The target was the DUF4377 domain-containing protein from Robertkochia.

Target sequence: MIFTGVVITACEKDDICPPDSGTTAYLKVGFFDIQDREVPKAVPRLRIVGVGKDITVGTFADRSSQTEVALPLKNYDTASEFFLVQDSASDSTGAEIGNIDRLAVNYQTNERFISRGCGYAVTYTLNQVTQNPGGSDPSPWILALEVTESGVEPQDTLHVKIYH

Starting nanobody (VHH), numbered sequentially rather than by an antibody scheme: QVQLVESGGGLVQAGGSLRLSCTASGRTFSDFDMAWFRQAPGKERDRVSAISYDGSETWYHDSVKGRFTISRDNAKNTVYLQMNSLKPEDTAVYYCAAALFLRDTGRYLIIYWGQGTQVTVSS

A model of the two together, with the target as the first chain:
């Protein structure tokens, strides 16, 4: 029958990547009611900005209501920090008037080799997650947090719960 | 985590000069763009001047351009506003702010505010 398509077969395994290969894992953060810690509680008009970035986190619509978000961690680094703004809005000068809290994430970065054609996947292991390190303003909206899963991999698994 | 403290305000006659300083304590000052705002009695707060985190770019409101100069010294965690040729309409409380410019929104995220320093320009 046919052919010579066999030559193509010798290269295809290195060039074809599983759907999840090379995917960088995201930190999954859920928002819950401090007074009933199993009940999801949305954060209204949420804005998140990574420290060292000049754009909002793009994994959700800016200033939308969210019960869960996915946050990108810095590759090949041991720390990422975020500004989390509740009720984000702008005054007439363009300045933020929402309630700004901070989230600091300390972790190890792990690399997993997939193949020469697919490269590496990046995962993380959380060491510590801290709300408002070094103190906060008088009115923080983040009241508590807990780490529910320290292994950050490409899975639909919640890693951090924030209570407000 | 960052506290901003302004100084250098006071009473000055029209045509005079003042230099405002804003000193940051806490974590890395060079992570932030810095700005001066002012608020006159009965008015909304206005942006007066801004300077990028590395000092390479500056911005001035048209009403102060050519009279005011913003600068920063990242080694001293300090931003300055040199105000020359002062006019009575420059009378306001001046606030220092630490911010990030978000290019996707075209707006600042103001993260920290100072307490303000009074500038009064008499005729």
């Amino acid at each position: 029958m046919i052919f010579t398509g066999v030559v193509i077969t010798a290269c295809e395994k290195d060039d074809i990547c599983p759907p999840d290969s090379g995917t960088t894992a995201y930190l999954k953060v859920g928002f819950f009611d401090i007074q009933d810690r199993e009940v999801p509680k949305a954060v209204p008009r949420l804005r998140i900005v990574g420290v060292g970035k000049d754009i909002t986190v793009g994994t959700f619509a800016d200033r939308s209501s969210q019960t869960e978000v996915a946050l990108p961690l810095k590759n090949y680094d041991t720390a990422s920090e975020f500004f989390l703004v509740q009720d984000s809005a702008s005054d007439s000068t363009g300045a933020e008037i929402g309630n700004i809290d901070r989230l600091a994430v300390n972790y190890q970065t792990n690399e997993r080799f997939i193949s020469r054609g697919c490269g590496y996947a990046v995962t993380y292991t959380l060491n510590q997650v801290t709300q408002n390190p070094g103190g906060s303003d008088p009115s923080p909206w983040i009241l508590a947090l807990e780490v529910t899963e320290s292994g950050v991999e490409p899975q639909d698994t919640l890693h951090v719960k924030i209570y407000h | 985590q960052v506290q901003l403290v302004e100084s250098g305000g006071g009473l000055v006659q029209a045509g005079g000069s003042l230099r405002l300083s804003c000193t940051a304590s806490g974590r890395t000052f060079s992570d932030f763009d810095m700005a001066w705002f002012r608020q006159a009695p009965g008015k909304e707060r206005d942006r007066v001047s801004a300077i990028s985190y590395d000092g390479s770019e500056t911005w001035y409101h048209d009403s102060v351009k050519g009279r005011f100069t913003i600068s920063r010294d990242n080694a001293k965690n300090t931003v300055y506003l040199q105000m020359n040729s002062l006019k009575p309409e420059d009378t306001a409380v001046y606030y220092c702010a630490a911010a990030l410019f978000l290019r996707d929104t075209g707006r600042y995220l103001i993260i920290y505010w100072g307490q303000g320093t009074q500038v009064t320009v008499s005729s």

All structures and effects on binding described here were predicted by computation, and none was measured in the laboratory.

## Variant 1: L100→N/F101→L/L109→I

The CDR3 mutations L100→N/F101→L/L109→I reduced predicted binding, and the starting design remained the incumbent. Binder L100 had packed against target F83, and binder L109 against target V49 and E96, while binder F101 only grazed target D54. The variant had no reliable binding pose. Placing a polar asparagine against an aromatic ring was a plausible cost, but the mutations were not separated.

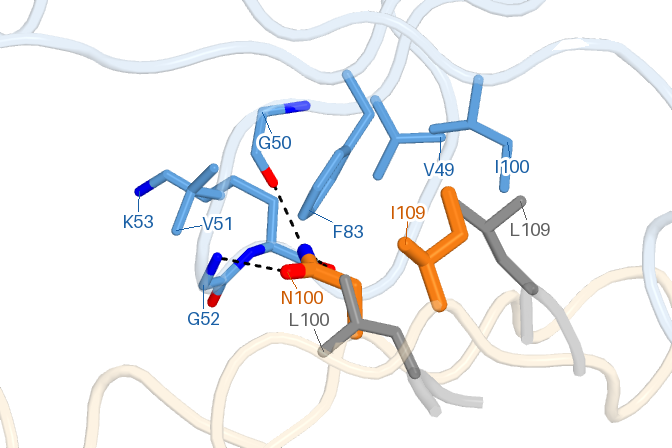
L100→N/L109→I near target V49, V51, F83 and I100, with old side chains in gray, new ones in orange and target residues in blue. Dashes in these pictures mark polar contacts in a single prediction; only those that persist from model to model count as bonds in the text.

## Variant 2: T105→E

With T105→E in CDR3, predicted binding was reduced. The binder's threonine had made only slight contact with target R47, T56 and D62, and the glutamate variant could not be placed with confidence. Glutamate could in principle pair with R47, but its greater length or repulsion from D62 may have outweighed that attraction.

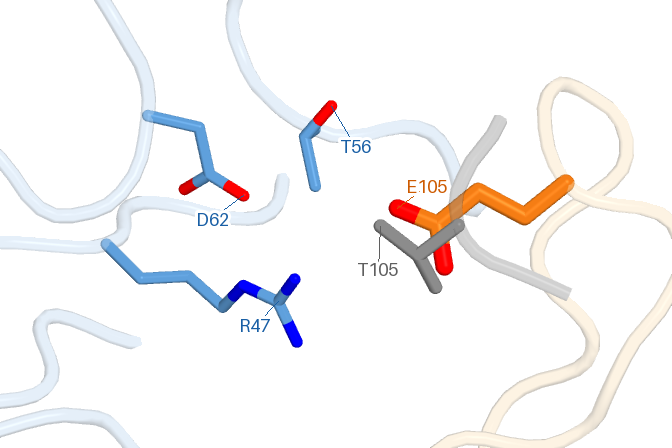
T105→E beside target R47, T56 and D62.

## Variant 3: T105→Y

T105→Y also reduced predicted binding, and no dependable pose emerged. Tyrosine and glutamate differ in charge but are both larger than threonine, so limited room beside target R47, T56 and D62 could account for both results. The incumbent kept T105.

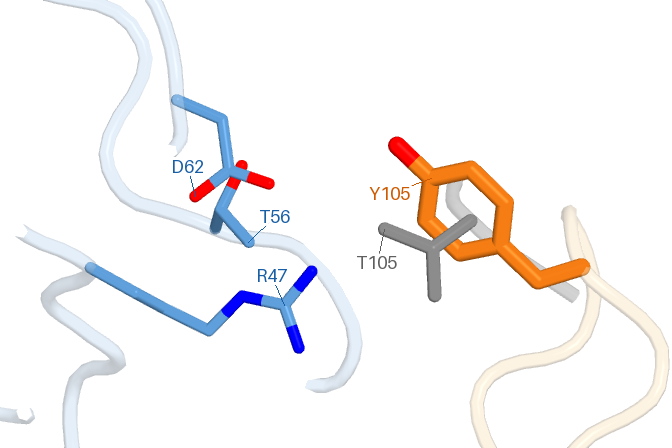
T105→Y, superimposed on the earlier design's pose, with target R47, T56 and D62.

## Variant 4: F32→Y

The CDR1 mutation F32→Y improved predicted binding, and this variant became the incumbent. Both the old and new rings only brushed target F83. The added hydroxyl made the side chain more polar but formed no identified hydrogen bond to the target, so the contacts did not explain the gain.

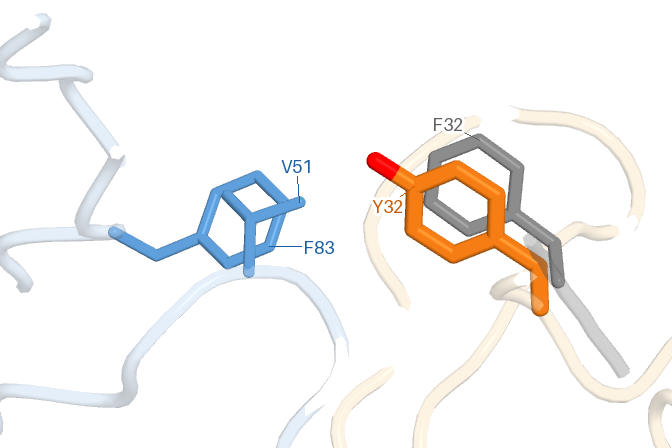
F32→Y beside target V51 and F83.

## Variant 5: L102→K/I110→N/I111→W

L102→K/I110→N/I111→W greatly reduced predicted binding. In the incumbent's CDR3, L102 had rested on target R47, V49 and D54, I110 on target A95, and I111 on target F83. The variant lacked a credible pose. Introducing a charge, a polar amide and a bulky ring probably disrupted this largely nonpolar packing, although no single mutation could be blamed.

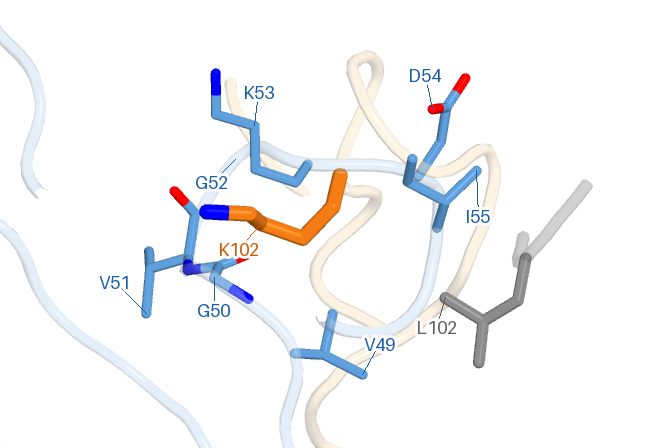
L102→K, superimposed on the earlier design's pose, along the target segment from V49 to I55.

## Variant 6: R103→V/R107→Y/L109→G

For R103→V/R107→Y/L109→G, predicted binding was sharply reduced. Binder R103 had formed a salt bridge and a backbone hydrogen bond with target D54, while binder R107 had only skimmed target S90, D91 and G94. Valine cannot form that salt bridge, and glycine removed the side chain that had covered target V49 and E96. Either loss may have mattered, but the new arrangement was too uncertain to interpret.

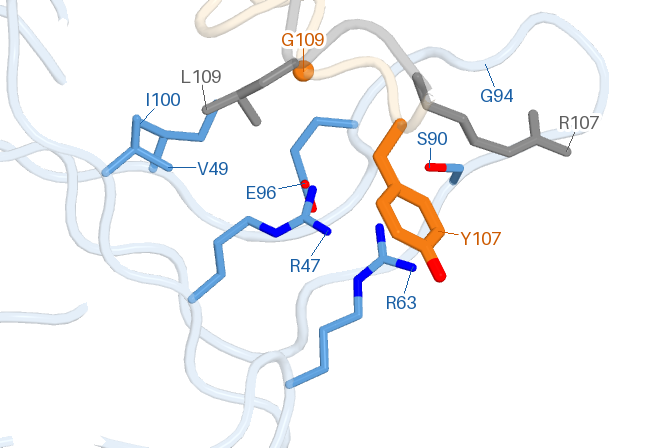
R107→Y/L109→G among target R47, V49, R63, S90 and E96.

## Variant 7: R27→L/D31→G/R107→D

The combination R27→L/D31→G/R107→D improved predicted binding, and all three mutations were carried forward. Neither CDR1 position held a persistent target contact just before or after the change, although binder R27 had paired with target E81 in the starting design. In CDR3, the new D107 formed salt bridges with target R47 and R63 and a hydrogen bond to target S90.

Elsewhere, binder Y108 gained a backbone hydrogen bond with target G94, binder L109 reached target F83, and binder Q1 lost its hydrogen bond to target R102. Exchanging a positive charge for a negative one beside the target's arginines was the likeliest explanation, but this variant did not isolate it.

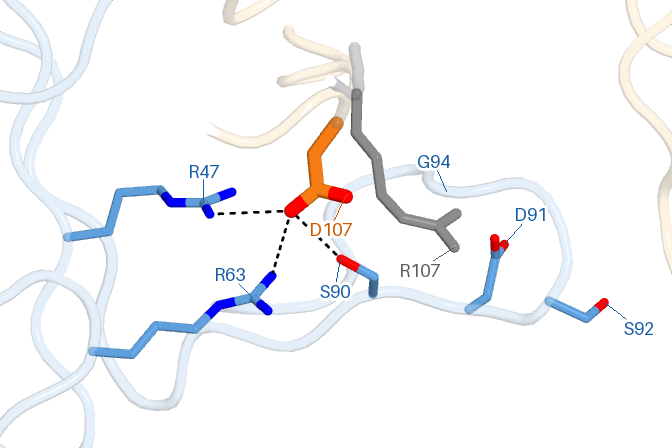
R107→D with target R47, R63, S90, D91, S92 and G94.

## Variant 8: Y32→D/R103→L/D104→S

Y32→D/R103→L/D104→S caused a large reduction in predicted binding. The mutations removed the binder's aromatic ring near target F83 and the positive charge that paired with target D54. They also shortened binder D104, which had lain against target I55 and T56 and hydrogen-bonded to the latter. No trustworthy pose was obtained, and the share of each loss remained unknown.

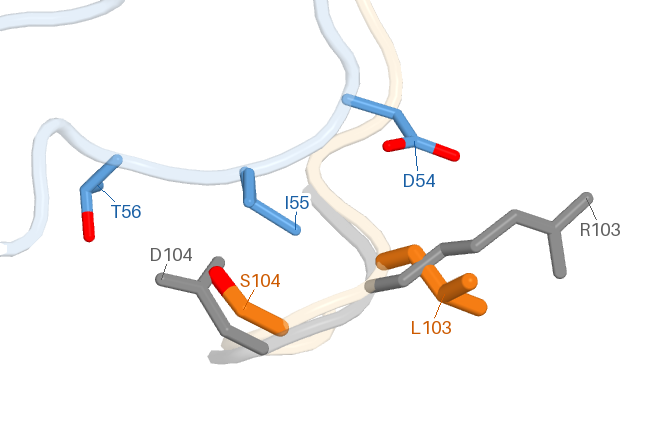
R103→L/D104→S beside target D54, I55 and T56.

## Variant 9: D107→Y

On its own, D107→Y greatly reduced predicted binding. The binder's aspartate had engaged target R47, R63 and S90, whereas the tyrosine variant had no well-defined pose. A large neutral ring cannot replace salt bridges, and it may also have crowded this polar site.

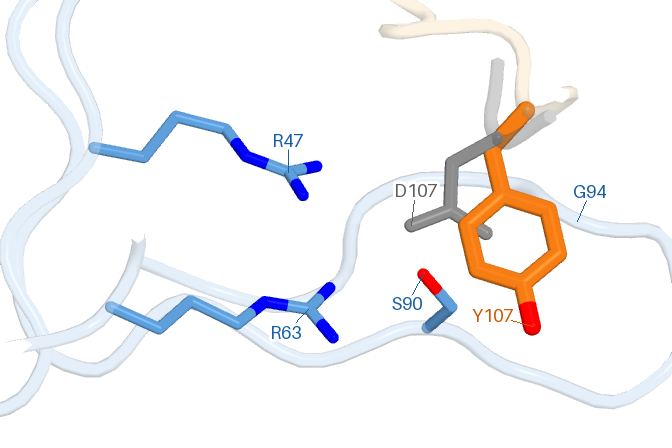
D107→Y with target R47, R63, S90 and G94.

## Variant 10: F101→L/D104→P/L109→V

After F101→L/D104→P/L109→V, predicted binding was much reduced. Binder L109 had contacted target V49, F83, E96 and I100, a surface that the shorter valine might not span. Proline removed the binder's aspartate beside target T56 and could have constrained the loop backbone, while binder F101 had contributed little direct contact. With no reliable pose and the mutations combined, these explanations stayed tentative.

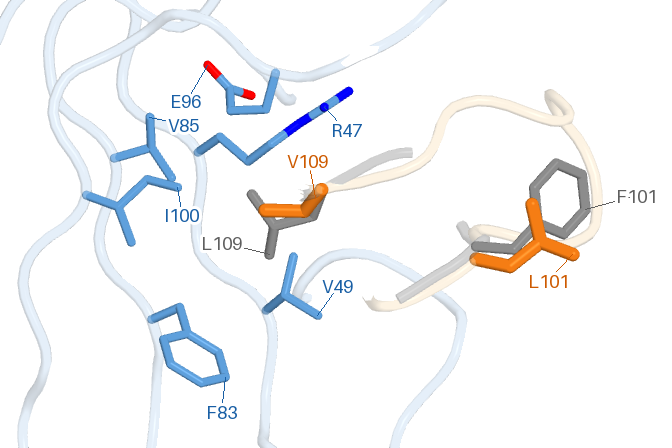
F101→L/L109→V with target R47, V49, F83, V85, E96 and I100.

## Variant 11: L109→Y

The single mutation L109→Y reduced predicted binding. The tyrosine lay against target R47 instead of the leucine's patch of target V49, F83, E96 and I100. Binder I110 gained backbone hydrogen bonds with target G94 and E96, but binder D107 lost its bonds to target R47, R63 and S90. The larger ring appeared to have rearranged the loop at the expense of the neighbouring charged contacts.

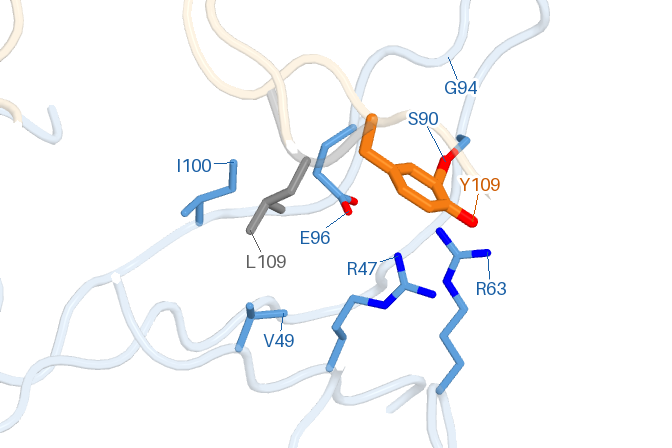
L109→Y among target R47, V49, R63, E96 and I100.

## Variant 12: D107→Q

D107→Q left predicted binding greatly reduced. The binder's glutamine still hydrogen-bonded to target R47, R63 and S90, but the salt bridges were gone. Because the same partners were retained, the comparison suggested that negative charge mattered here beyond hydrogen bonding, although glutamine's extra length may also have contributed.

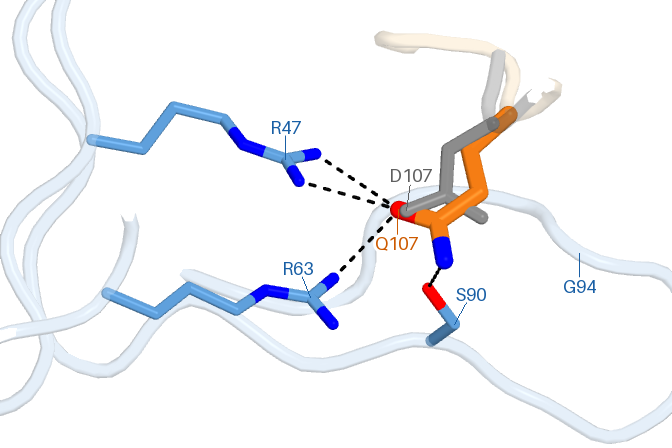
D107→Q beside target R47, R63, S90 and G94.

## Variant 13: D107→V

With D107→V, predicted binding was again strongly reduced. Valine made only glancing contact with target R47, S90, G94, A95 and E96 and supplied none of the aspartate's polar bonds. Aromatic, polar and small aliphatic replacements had thus all fared poorly, and their shared lack of negative charge was the simplest explanation.

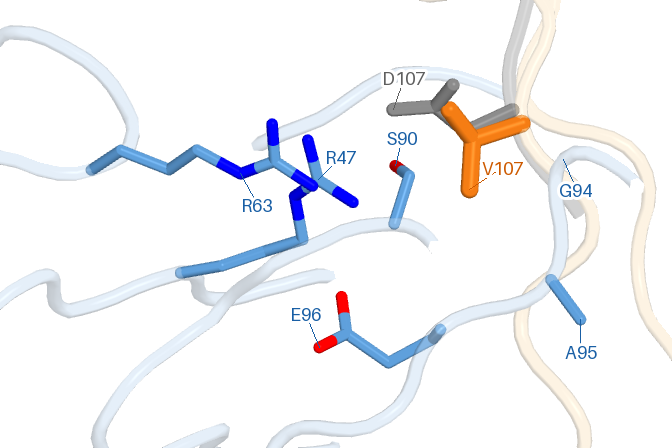
D107→V with target R47, R63, S90, G94, A95 and E96.

## Variant 14: L109→D

Introducing L109→D sharply reduced predicted binding, and the binder's position became uncertain. In the leucine's place, aspartate would face the nonpolar target residues V49, F83 and I100 as well as the like-charged target E96. Together with the tyrosine result, this suggested a site suited to a medium-sized aliphatic side chain.

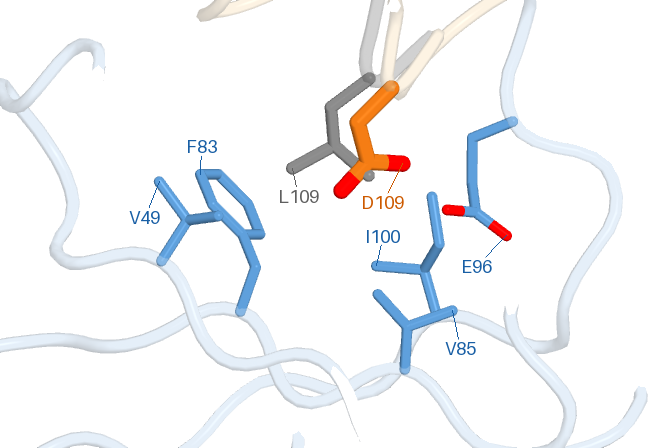
L109→D, superimposed on the earlier design's pose, with target V49, F83, V85, E96 and I100.

## Variant 15: T105→S/D107→R/Y108→F

T105→S/D107→R/Y108→F produced a large reduction in predicted binding and no convincing pose. Restoring arginine at binder position 107 put a positive charge where aspartate had paired with target R47 and R63, making repulsion a likely cause. The other mutations were chemically milder, as binder T105 had little contact and binder Y108 bonded to target G94 and E96 through its backbone. Their effects nevertheless could not be excluded.

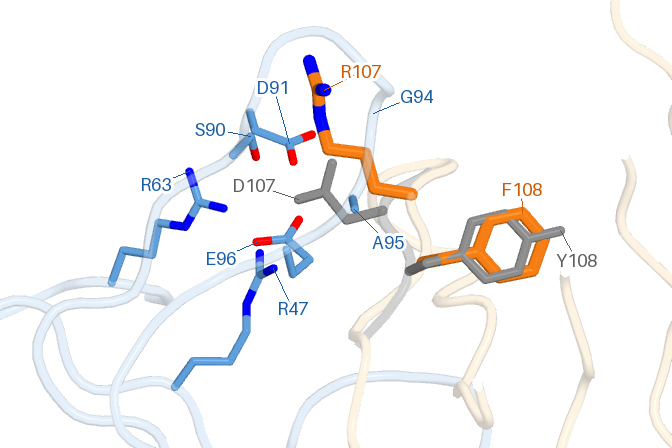
D107→R/Y108→F near target R47, R63, S90, G94 and E96.

## Variant 16: I110→K

For I110→K, predicted binding was reduced. The binder's isoleucine had rested on target A95, whereas the lysine lay against target F83 and I100, and binder I111 lost its contact with F83. The lysine may have displaced a better-suited hydrophobic neighbour from this nonpolar surface. Variant 7 remained the incumbent.

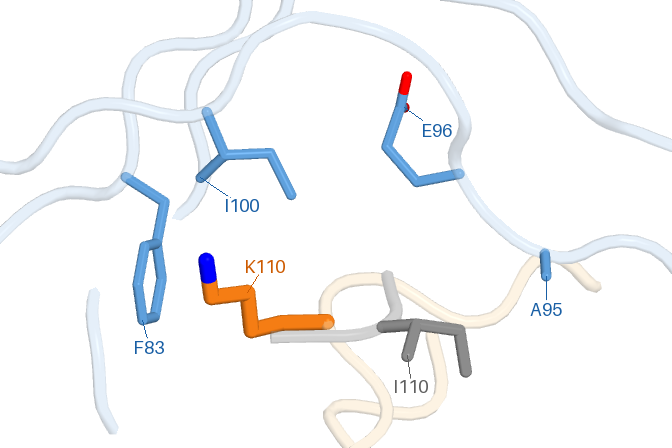
I110→K with target F83, A95, E96 and I100.

## Variant 17: D104→F

D104→F greatly improved predicted binding and was retained. The phenylalanine packed against target I55, giving up the aspartate's packing and hydrogen bonds with target T56. Binder G31 gained a backbone hydrogen bond with target G52, binder Y32 settled against target V51, and binder L100 reached target V49. Contacts were lost between binder L102 and target D54, and between binder L109 and target F83.

A nonpolar ring probably suited I55 better, and removing a negative charge near target D54 may also have helped. The new CDR1 contacts suggested that the fit had adjusted beyond the mutated site.

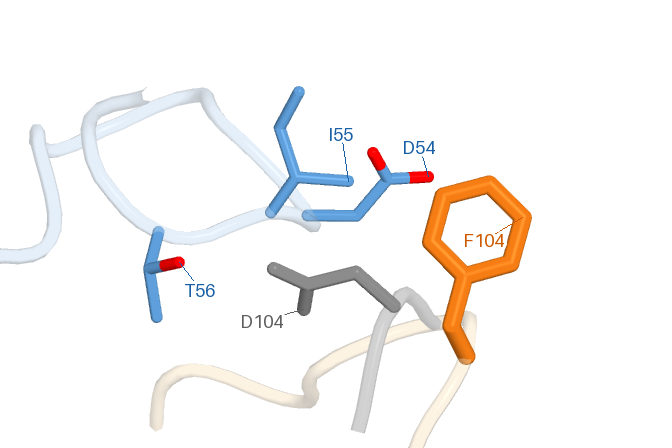
D104→F beside target D54, I55 and T56.

## The resulting design

Variant 17 was the best design overall, with predicted binding greatly improved over the start and a confidently modelled interface. It carried R27→L/D31→G/F32→Y/D104→F/R107→D.

Final sequence: QVQLVESGGGLVQAGGSLRLSCTASGLTFSGYDMAWFRQAPGKERDRVSAISYDGSETWYHDSVKGRFTISRDNAKNTVYLQMNSLKPEDTAVYYCAAALFLRFTGDYLIIYWGQGTQVTVSS

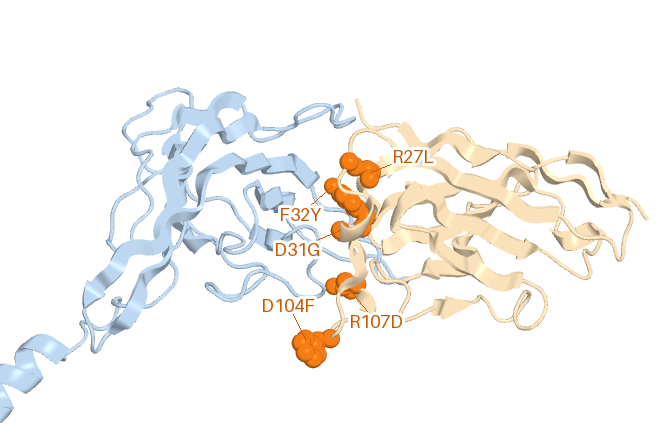
The whole final complex, with the target in pale blue, the binder in pale orange and side chains that differ from the start as orange spheres.

## What the predictions favored

The predictions favored an interface carried mainly by CDR3, with charges matched to the target's. The best-supported requirement was aspartate at binder position 107, facing target R47, R63 and S90. Binder R103 supplied the opposite pairing with target D54, although it was only ever mutated alongside other residues.

Nonpolar parts of the target called for hydrophobic side chains of suitable size. Single mutations supported phenylalanine at binder position 104 against target I55, leucine at 109 against target V49, E96 and I100, and isoleucine over lysine at 110. Binder L100, L102 and I111 together covered target V49, I55, F83 and I100, but their individual contributions were not isolated. In CDR1, tyrosine was preferred to phenylalanine at position 32, where it ultimately contacted target V51 and F83. Backbone hydrogen bonds from binder G31 to target G52, and from binder Y108 to target G94 and E96, further tied the binder to the target's loops.

The predictions disfavored removing the negative charge at binder position 107, placing aspartate or tyrosine at 109, and enlarging T105. Every variant that put a polar or charged residue into the binder's aliphatic contacts at 100, 102, 109 or 110 had reduced predicted binding. Hydrogen bonds alone were a poor guide: Q107 kept them while predicted binding was greatly reduced, whereas F104 gave them up while it was greatly improved.